# Designing a minibinder against a TrmB N-terminal domain

A leucine on one of the target's helices is the most distinctive residue of this site, with several of the starting binder's side chains gathered around it. The target is a transcription regulator TrmB N-terminal domain-containing protein from Natrialbaceae, and the binder is a helical miniprotein of 84 residues.

Target sequence: MSTSEHQLATAGELAVPDEITSPQAKLVYLSVLLTEEAKAADLQQMLGVPKLTLFAVLESLAAQDLIQRTGDCYVCR

Starting binder: MKEDLKRLIRMLMRLYFIIEEGNKGDEKVVRAIERLMEEIKVLIKRVKKRIPGEPRKYRLIFISLKYIYYELVDMFEELKRAAN

Structure prediction before any mutation:
Amino acid sequence: MSTSEHQLATAGELAVPDEITSPQAKLVYLSVLLTEEAKAADLQQMLGVPKLTLFAVLESLAAQDLIQRTGDCYVCR
Amino acid sequence: MKEDLKRLIRMLMRLYFIIEEGNKGDEKVVRAIERLMEEIKVLIKRVKKRIPGEPRKYRLIFISLKYIYYELVDMFEELKRAAN
């Protein structure tokens, strides 16, 4: 019995609002969800965070397959 | 409603930065948390009404707002105990 089997069967939606994610990362994710086709500049203006901080969070979310970078934009998976 | 949610997110981000600076015991911070808890409760109800129209999008927003709300409640209760 493994966690992979459990994830494949039913848990696809459980990956998105994960309490392991920092509060700031949750807010960035929600921002991308609200904007739908968000440019990094739009997110930075909306959130009021330093650019390096924003990119670090965006890359972390992308590594977790929670968002995807499409050219200039980010979208929620 | 999008503009209200965007404003809420910006205020929450600012709040989390203030807390990381170690200013969470300030009475003004406690009052800001309380105000945000009330605003989130209103927005949760409004978002719930939108779920039938766009189920995946608004269900995710609804769940995210509930997590944030409970984090604020825990934080508010912690700060109240420390003040008393």
């Amino acid at each position: 019995m493994s966690t992979s089997e459990h994830q494949l069967a039913t848990a696809g939606e459980l990956a998105v609002p994960d309490e392991i994610t920092s509060p700031q990362a949750k807010l960035v994710y929600l921002s991308v969800l609200l904007t739908e086709e968000a440019k990094a500049a739009d997110l930075q203006q909306m959130l009021g965070v330093p650019k390096l901080t924003l990119f670090a969070v965006l890359e972390s979310l992308a590594a977790q397959d929670l968002i995807q970078r499409t050219g200039d934009c980010y979208v929620c998976r | 409603m999008k503009e209200d949610l965007k404003r809420l997110i910006r205020m929450l981000m600012r709040l989390y930065f203030i807390i990381e600076e170690g200013n969470k015991g300030d009475e003004k911070v406690v009052r800001a948390i309380e105000r945000l808890m009330e605003e989130i409760k209103v927005l949760i109800k409004r978002v719930k009404k939108r779920i039938p129209g766009e189920p995946r999008k608004y269900r995710l927003i609804f769940i995210s707002l509930k997590y944030i709300y409970y984090e604020l409640v825990d934080m508010f209760e912690e700060l109240k105990r420390a003040a008393n």

All structures and binding effects here are computed predictions, not laboratory measurements.

That leucine is target Leu27, touched by Ile9, Leu12, Met13 and Tyr16 of binder helix 1, while helix 3 lies against target Leu30 and Leu33. Each candidate makes substitutions in the parent sequence, the best binder up to that point.

## Candidate 1

Helix 1 takes alanine in place of Leu5, which packs against target Leu34, and serine in place of Phe17, which rests on target Val49. If these substitutions are made, the binder is predicted to bind far worse. No reliable bound arrangement emerges. Shrinking hydrophobic side chains at both ends of the helix's contact face probably removes too much support, though their shares cannot be separated.

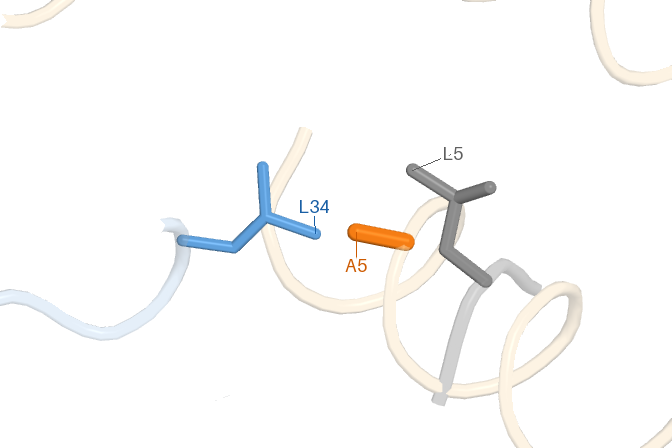
Alanine in place of Leu5 near target Leu34, with the old side chain gray, the new one orange and the target's residues blue. Here and below, any dashes link polar atoms that lie close in one sampled model; the discussion ignores those that don't recur across predictions.

## Candidate 2

Here we have phenylalanine in place of Lys2, which grazes target Leu34, arginine in place of Leu60, which lies on target Leu33, and phenylalanine in place of Ser64, on target Leu30. Once these are made, the modelled interaction is essentially preserved, and the parent stays. Phe2 meets Leu34, Arg60 keeps Leu33, and Phe64 spreads over target Pro17, Ile20, Lys26, Tyr29 and Leu30. More contact need not mean better predicted binding.

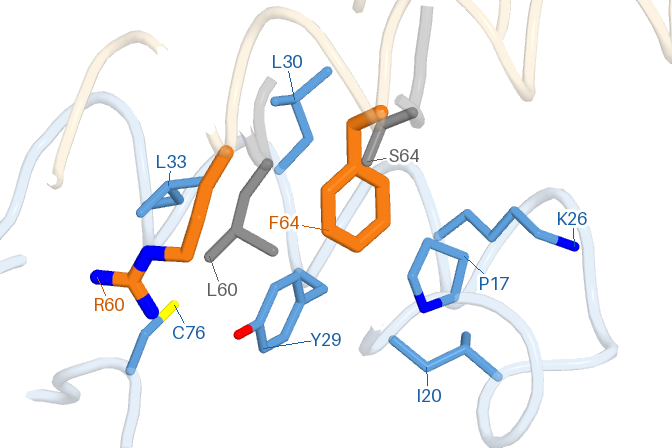
Phenylalanine in place of Ser64 and arginine in place of Leu60, with target Pro17, Ile20, Lys26, Tyr29, Leu30 and Leu33.

## Candidate 3

Helix 3 takes methionine in place of Leu60, on target Leu33, and lysine in place of Glu71, at the fringe of target Lys26. If we introduce them, we expect looser binding. Met60 reaches target Val16 and Tyr29 as well as Leu33, but Lys71 finds no lasting partner, and binder Glu20 loses its hydrogen bond to target Gln24. Positive charge near Lys26 may be the problem.

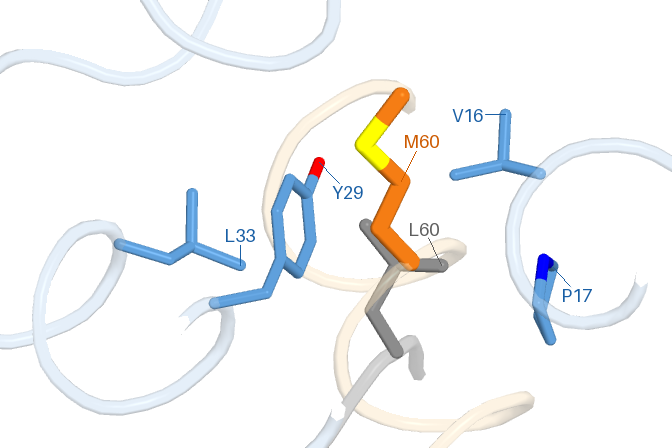
Methionine in place of Leu60, with target Val16, Pro17, Tyr29 and Leu33.

## Candidate 4

This candidate has tyrosine in place of Phe17, on target Val49, and asparagine in place of Leu60, on target Leu33. Benchmarked against the parent, it ranks far lower for predicted binding. Tyr17 comes away from the target, while Asn60 still touches Leu33. Both substitutions bring polar groups to nonpolar contacts, so either could be costly.

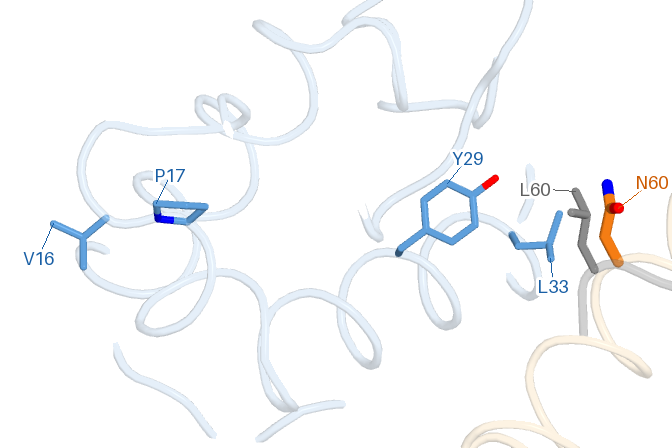
Asparagine in place of Leu60, with target Val16, Pro17, Tyr29 and Leu33.

## Candidate 5

We now have proline in place of Lys6, which leans on target Met46, and tyrosine in place of Leu65, which has no stable target contact. The prediction is affinity-preserving, so the parent stands. Pro6 keeps Met46 and Tyr65 stays unengaged, but the binder shifts, gaining packing through Leu60 and Tyr67 and losing the salt bridge from Lys57 to target Glu36. These changes may offset one another.

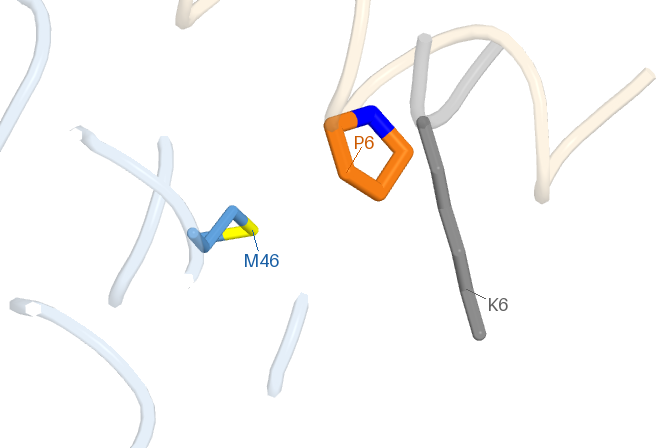
Proline in place of Lys6 beside target Met46, with the old binder laid onto the new pose.

## Candidate 6

Helix 2 takes arginine in place of Ile44, and helix 3 asparagine in place of Ile63; neither isoleucine holds a contact with the target. If both are made, the binder is predicted to bind better, and this becomes the parent sequence. Asn63 hydrogen-bonds to the backbone of target Leu14, while Arg44 stays clear of the interface. An amide suits a loop's exposed backbone, making Asn63 the likelier contributor, although it is not tested alone.

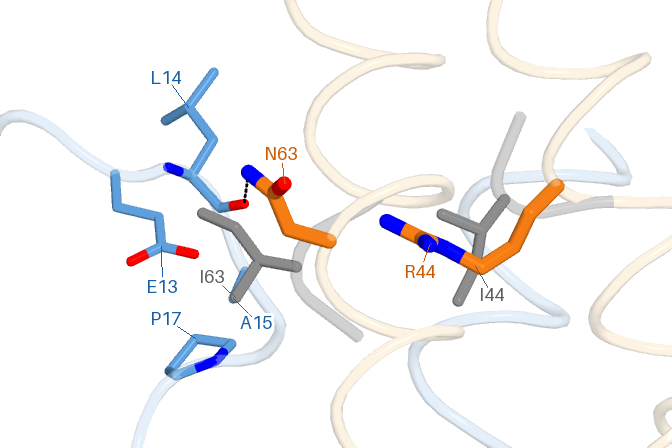
Asparagine in place of Ile63 and arginine in place of Ile44, with target Glu13, Leu14, Ala15 and Pro17.

## Candidate 7

The substitutions are asparagine in place of Tyr67, which in the new parent rests on target Ala15, and aspartate in place of Glu71, now salt-bridged to target Lys26. Once they are made, the computed interaction is about as strong, and the parent is retained. Asn67 only brushes Ala15, and the shorter Asp71 loses the bridge. Neither original contact seems essential.

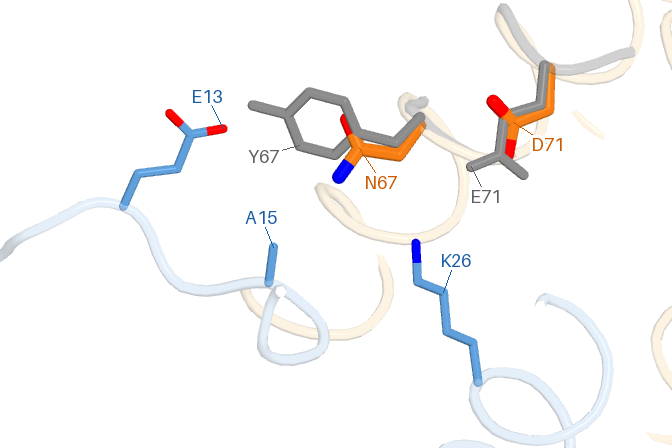
Asparagine in place of Tyr67 and aspartate in place of Glu71, with target Glu13, Ala15 and Lys26.

## Candidate 8

Here arginine is in place of Leu12, on target Leu27, and lysine in place of Glu71, the partner of target Lys26. If we introduce these, we expect much looser binding. Arg12 pairs with target Glu13 and touches Leu30, while Lys71 is unengaged. The binder moves, and helix 1 loses contacts with target Gln24, Leu27 and Met46. A charge in this hydrophobic patch probably displaces the helix, though Lys71 may contribute too.

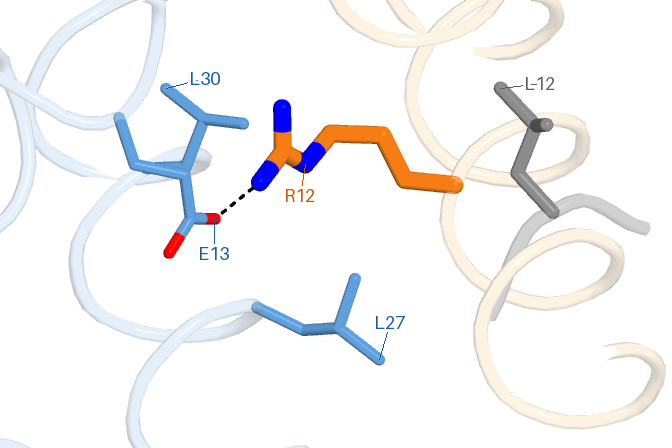
Arginine in place of Leu12, with target Glu13, Leu27 and Leu30 and the old binder laid onto the new pose.

## Candidate 9

This one has methionine in place of Arg10, which packs against target Met46, and leucine in place of Ile68, which skims target Leu27 and Leu30. Against the parent, its predicted binding ranks lower. Leu68 settles on Leu27, but Met10 hardly reaches target Met46 and Leu47. The loss of arginine's long side chain over Met46 may outweigh the new packing.

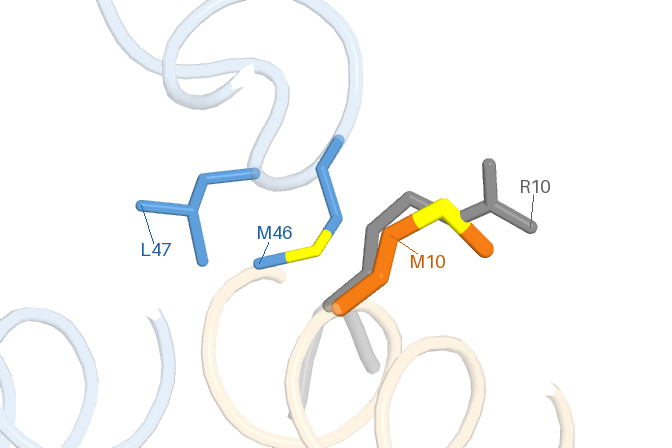
Methionine in place of Arg10, with target Met46 and Leu47.

## Candidate 10

We have alanine in place of Lys6, phenylalanine in place of Lys57 and arginine in place of Leu60. Lys6 touches target Met46, and Lys57 lies on target Leu33 and Leu34 while salt-bridging Glu36. Leu60 contacts target Leu14 through Val16, Tyr29 and Leu33. The combination is predicted to be strongly affinity-enhancing and becomes the parent sequence.

Ala6 keeps Met46, and Phe57 packs against Leu33 and Glu36. Arg60 runs along target Glu13 to Ala15 and hydrogen-bonds to the Leu14 backbone. Binder Arg56 gains a bond to the backbone of target Gly12 and Tyr58 meets target Leu34, while helix 1 rearranges some packing.

Plausibly the aromatic ring covers Leu33, leaving arginine free to engage the loop. Arg60 brings no net gain in candidate 2, so its value may depend on its neighbors, and no single substitution can take the credit.

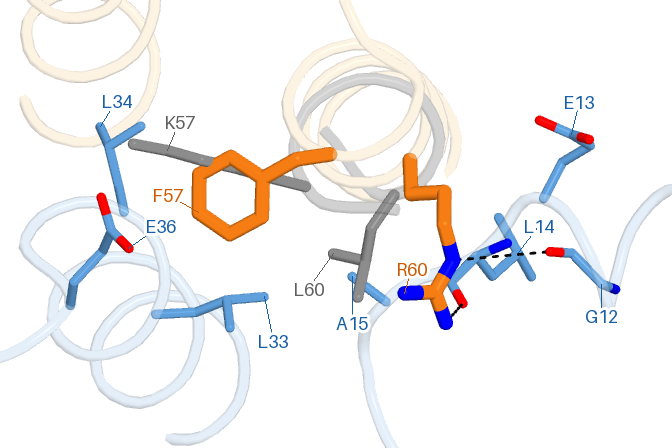
Arginine in place of Leu60 and phenylalanine in place of Lys57, with target Gly12 to Ala15, Leu33, Leu34 and Glu36.

## Candidate 11

Leucine goes in place of Glu54, in a binder loop, and tryptophan in place of Lys80, late in helix 3; neither original engages the target. If these are made, the binder is expected to bind about equally well, and the parent stays. Both new residues remain off the interface. Elsewhere contacts are exchanged, with binder Lys2 gaining a salt bridge to target Glu36 as Phe57 leaves it.

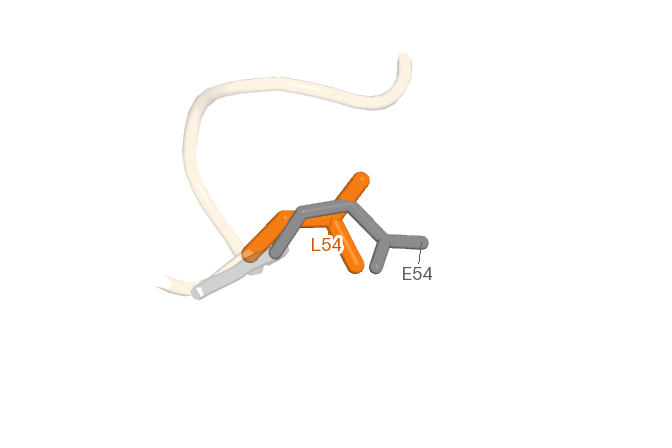
Leucine in place of Glu54, with no target residue close enough to draw.

## Candidate 12

Tryptophan in place of Lys80 is now paired with isoleucine in place of Val73, another helix 3 residue without a target partner. Once they are made, the modelled interaction is much the same, and neither is kept. Both stay out of contact, which probably explains the indifference.

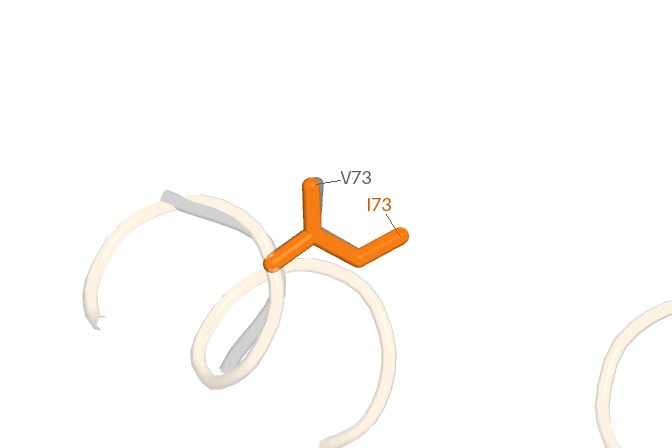
Isoleucine in place of Val73, with no target residue within drawing range.

## Candidate 13

Helix 1 takes glycine in place of Glu21, and helix 2 isoleucine in place of Leu36, both off the interface. If we introduce them, we expect steady binding, so the parent continues. Neither gains a contact, and glycine's usual cost to a helix does not show here.

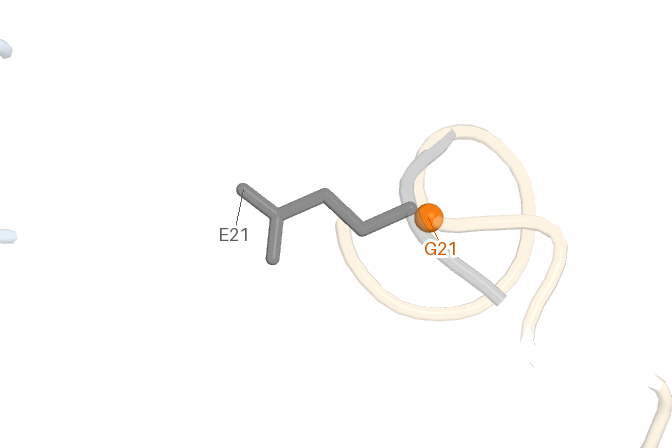
Glycine in place of Glu21, with no target residue near enough to show.

## Candidate 14

This candidate puts tyrosine in place of Phe17, serine in place of Tyr67 and tryptophan in place of Ile68. The originals touch, respectively, target Val49, target Thr10 and Leu14, and target Lys26 and Leu27. Benchmarked against the parent, it falls far behind in predicted binding.

Tyr17 keeps Val49 and hydrogen-bonds to target Gln24, Ser67 disengages, and Trp68 meets target Pro23 and Leu27. Binder Arg60 loses its packing on target Leu14, and Leu72 its packing on Pro23. The bulky tryptophan may wedge helix 3 away, but Tyr17, shared with candidate 4, is also suspect.

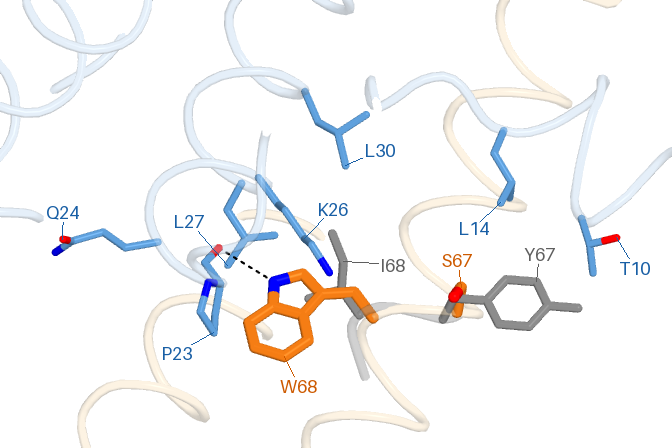
Tryptophan in place of Ile68 and serine in place of Tyr67, with target Thr10, Leu14, Pro23, Lys26 and Leu27.

## Candidate 15

Helix 1 takes methionine in place of Glu20, and helix 2 isoleucine in place of both Val30 and Val42; none has a persistent target contact in this parent. The variant is computed to be affinity-preserving and is not adopted. The new residues remain unengaged. Binder Arg10, Arg56 and Phe57 give up contacts with target Met46, Gly12 and Glu36, respectively, without evident cost.

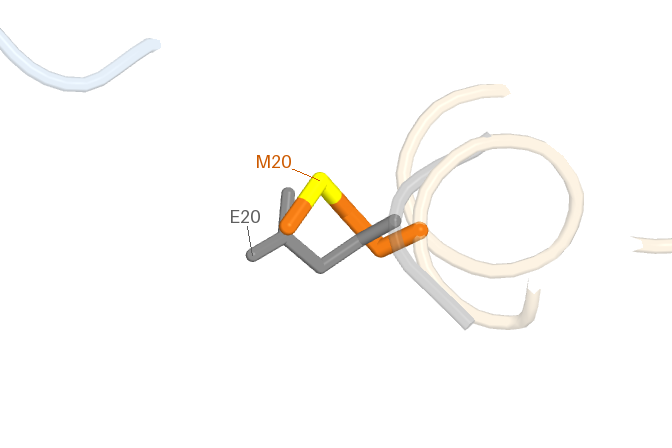
Methionine in place of Glu20, with no target residue close enough to draw.

## Candidate 16

We have leucine in place of Met13, which sits against target Gln24, Leu27 and Val49, and valine in place of Tyr67, on target Thr10 and Leu14. If these are made, the binder is predicted to bind about as well, leaving the parent unchanged. Leu13 keeps methionine's partners and adds target Leu47, while Val67 touches target Glu5. Either flexible methionine or branched leucine appears to suit the patch under position 13.

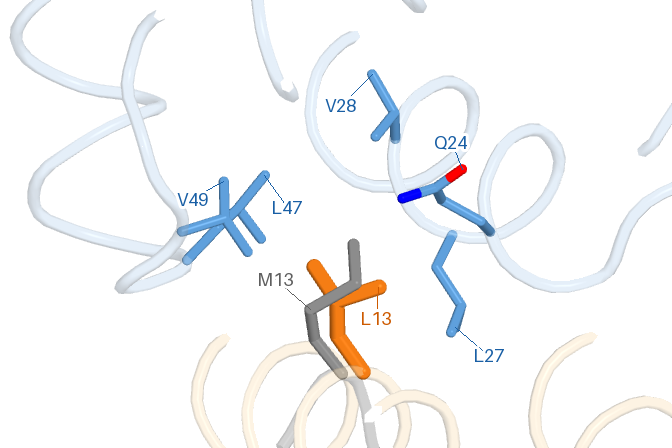
Leucine in place of Met13, with target Gln24, Leu27, Val28, Leu47 and Val49.

## The resulting design

The best design is candidate 10, carrying Arg44 and Asn63 from candidate 6 together with Ala6, Phe57 and Arg60. Its predicted binding is far better than that of the start, and its interface is modelled with confidence. Asn63 now bonds to the backbone of target Glu13, and Ser64 to that of Ala15.

Final binder: MKEDLARLIRMLMRLYFIIEEGNKGDEKVVRAIERLMEEIKVLRKRVKKRIPGEPRFYRRIFNSLKYIYYELVDMFEELKRAAN

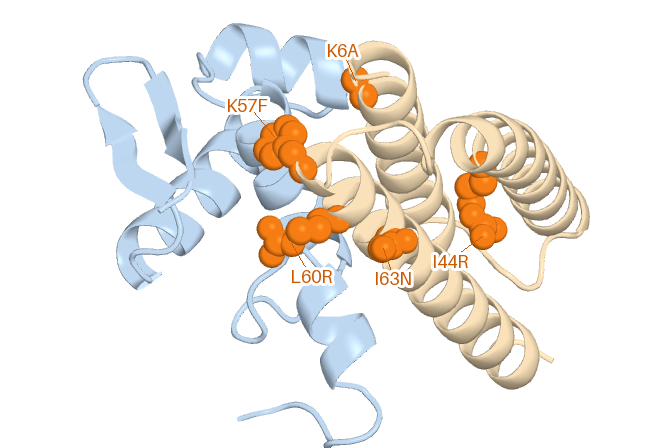
The whole final complex, with the target pale blue, the binder pale orange and side chains that differ from the start as orange spheres.

## What this target wants

The predictions favor hydrophobic cover over target Leu27, Leu30, Leu33, Leu34 and Val49. Binder helix 1 supplies Leu5, Ile9, Leu12, methionine or leucine at 13, and Phe17, with Arg10 over target Met46. Helix 3 supplies Phe57, Tyr58, Ile61, Leu65 and Ile68. Along target Gly12 to Ala15, they favor side chains that hydrogen-bond to backbone, here binder Arg56, Arg60, Asn63 and Ser64.

Binder positions 6 and 67 accept varied side chains, and the salt bridges to target Lys26 and Glu36 appear dispensable. Remote substitutions alone bring no predicted gain. With the caveat that every substitution comes in combination, the predictions argue against shrinking Leu5, replacing Phe17 with serine or tyrosine, or putting methionine at 10, arginine at 12, asparagine at 60, tryptophan at 68 or lysine at 71.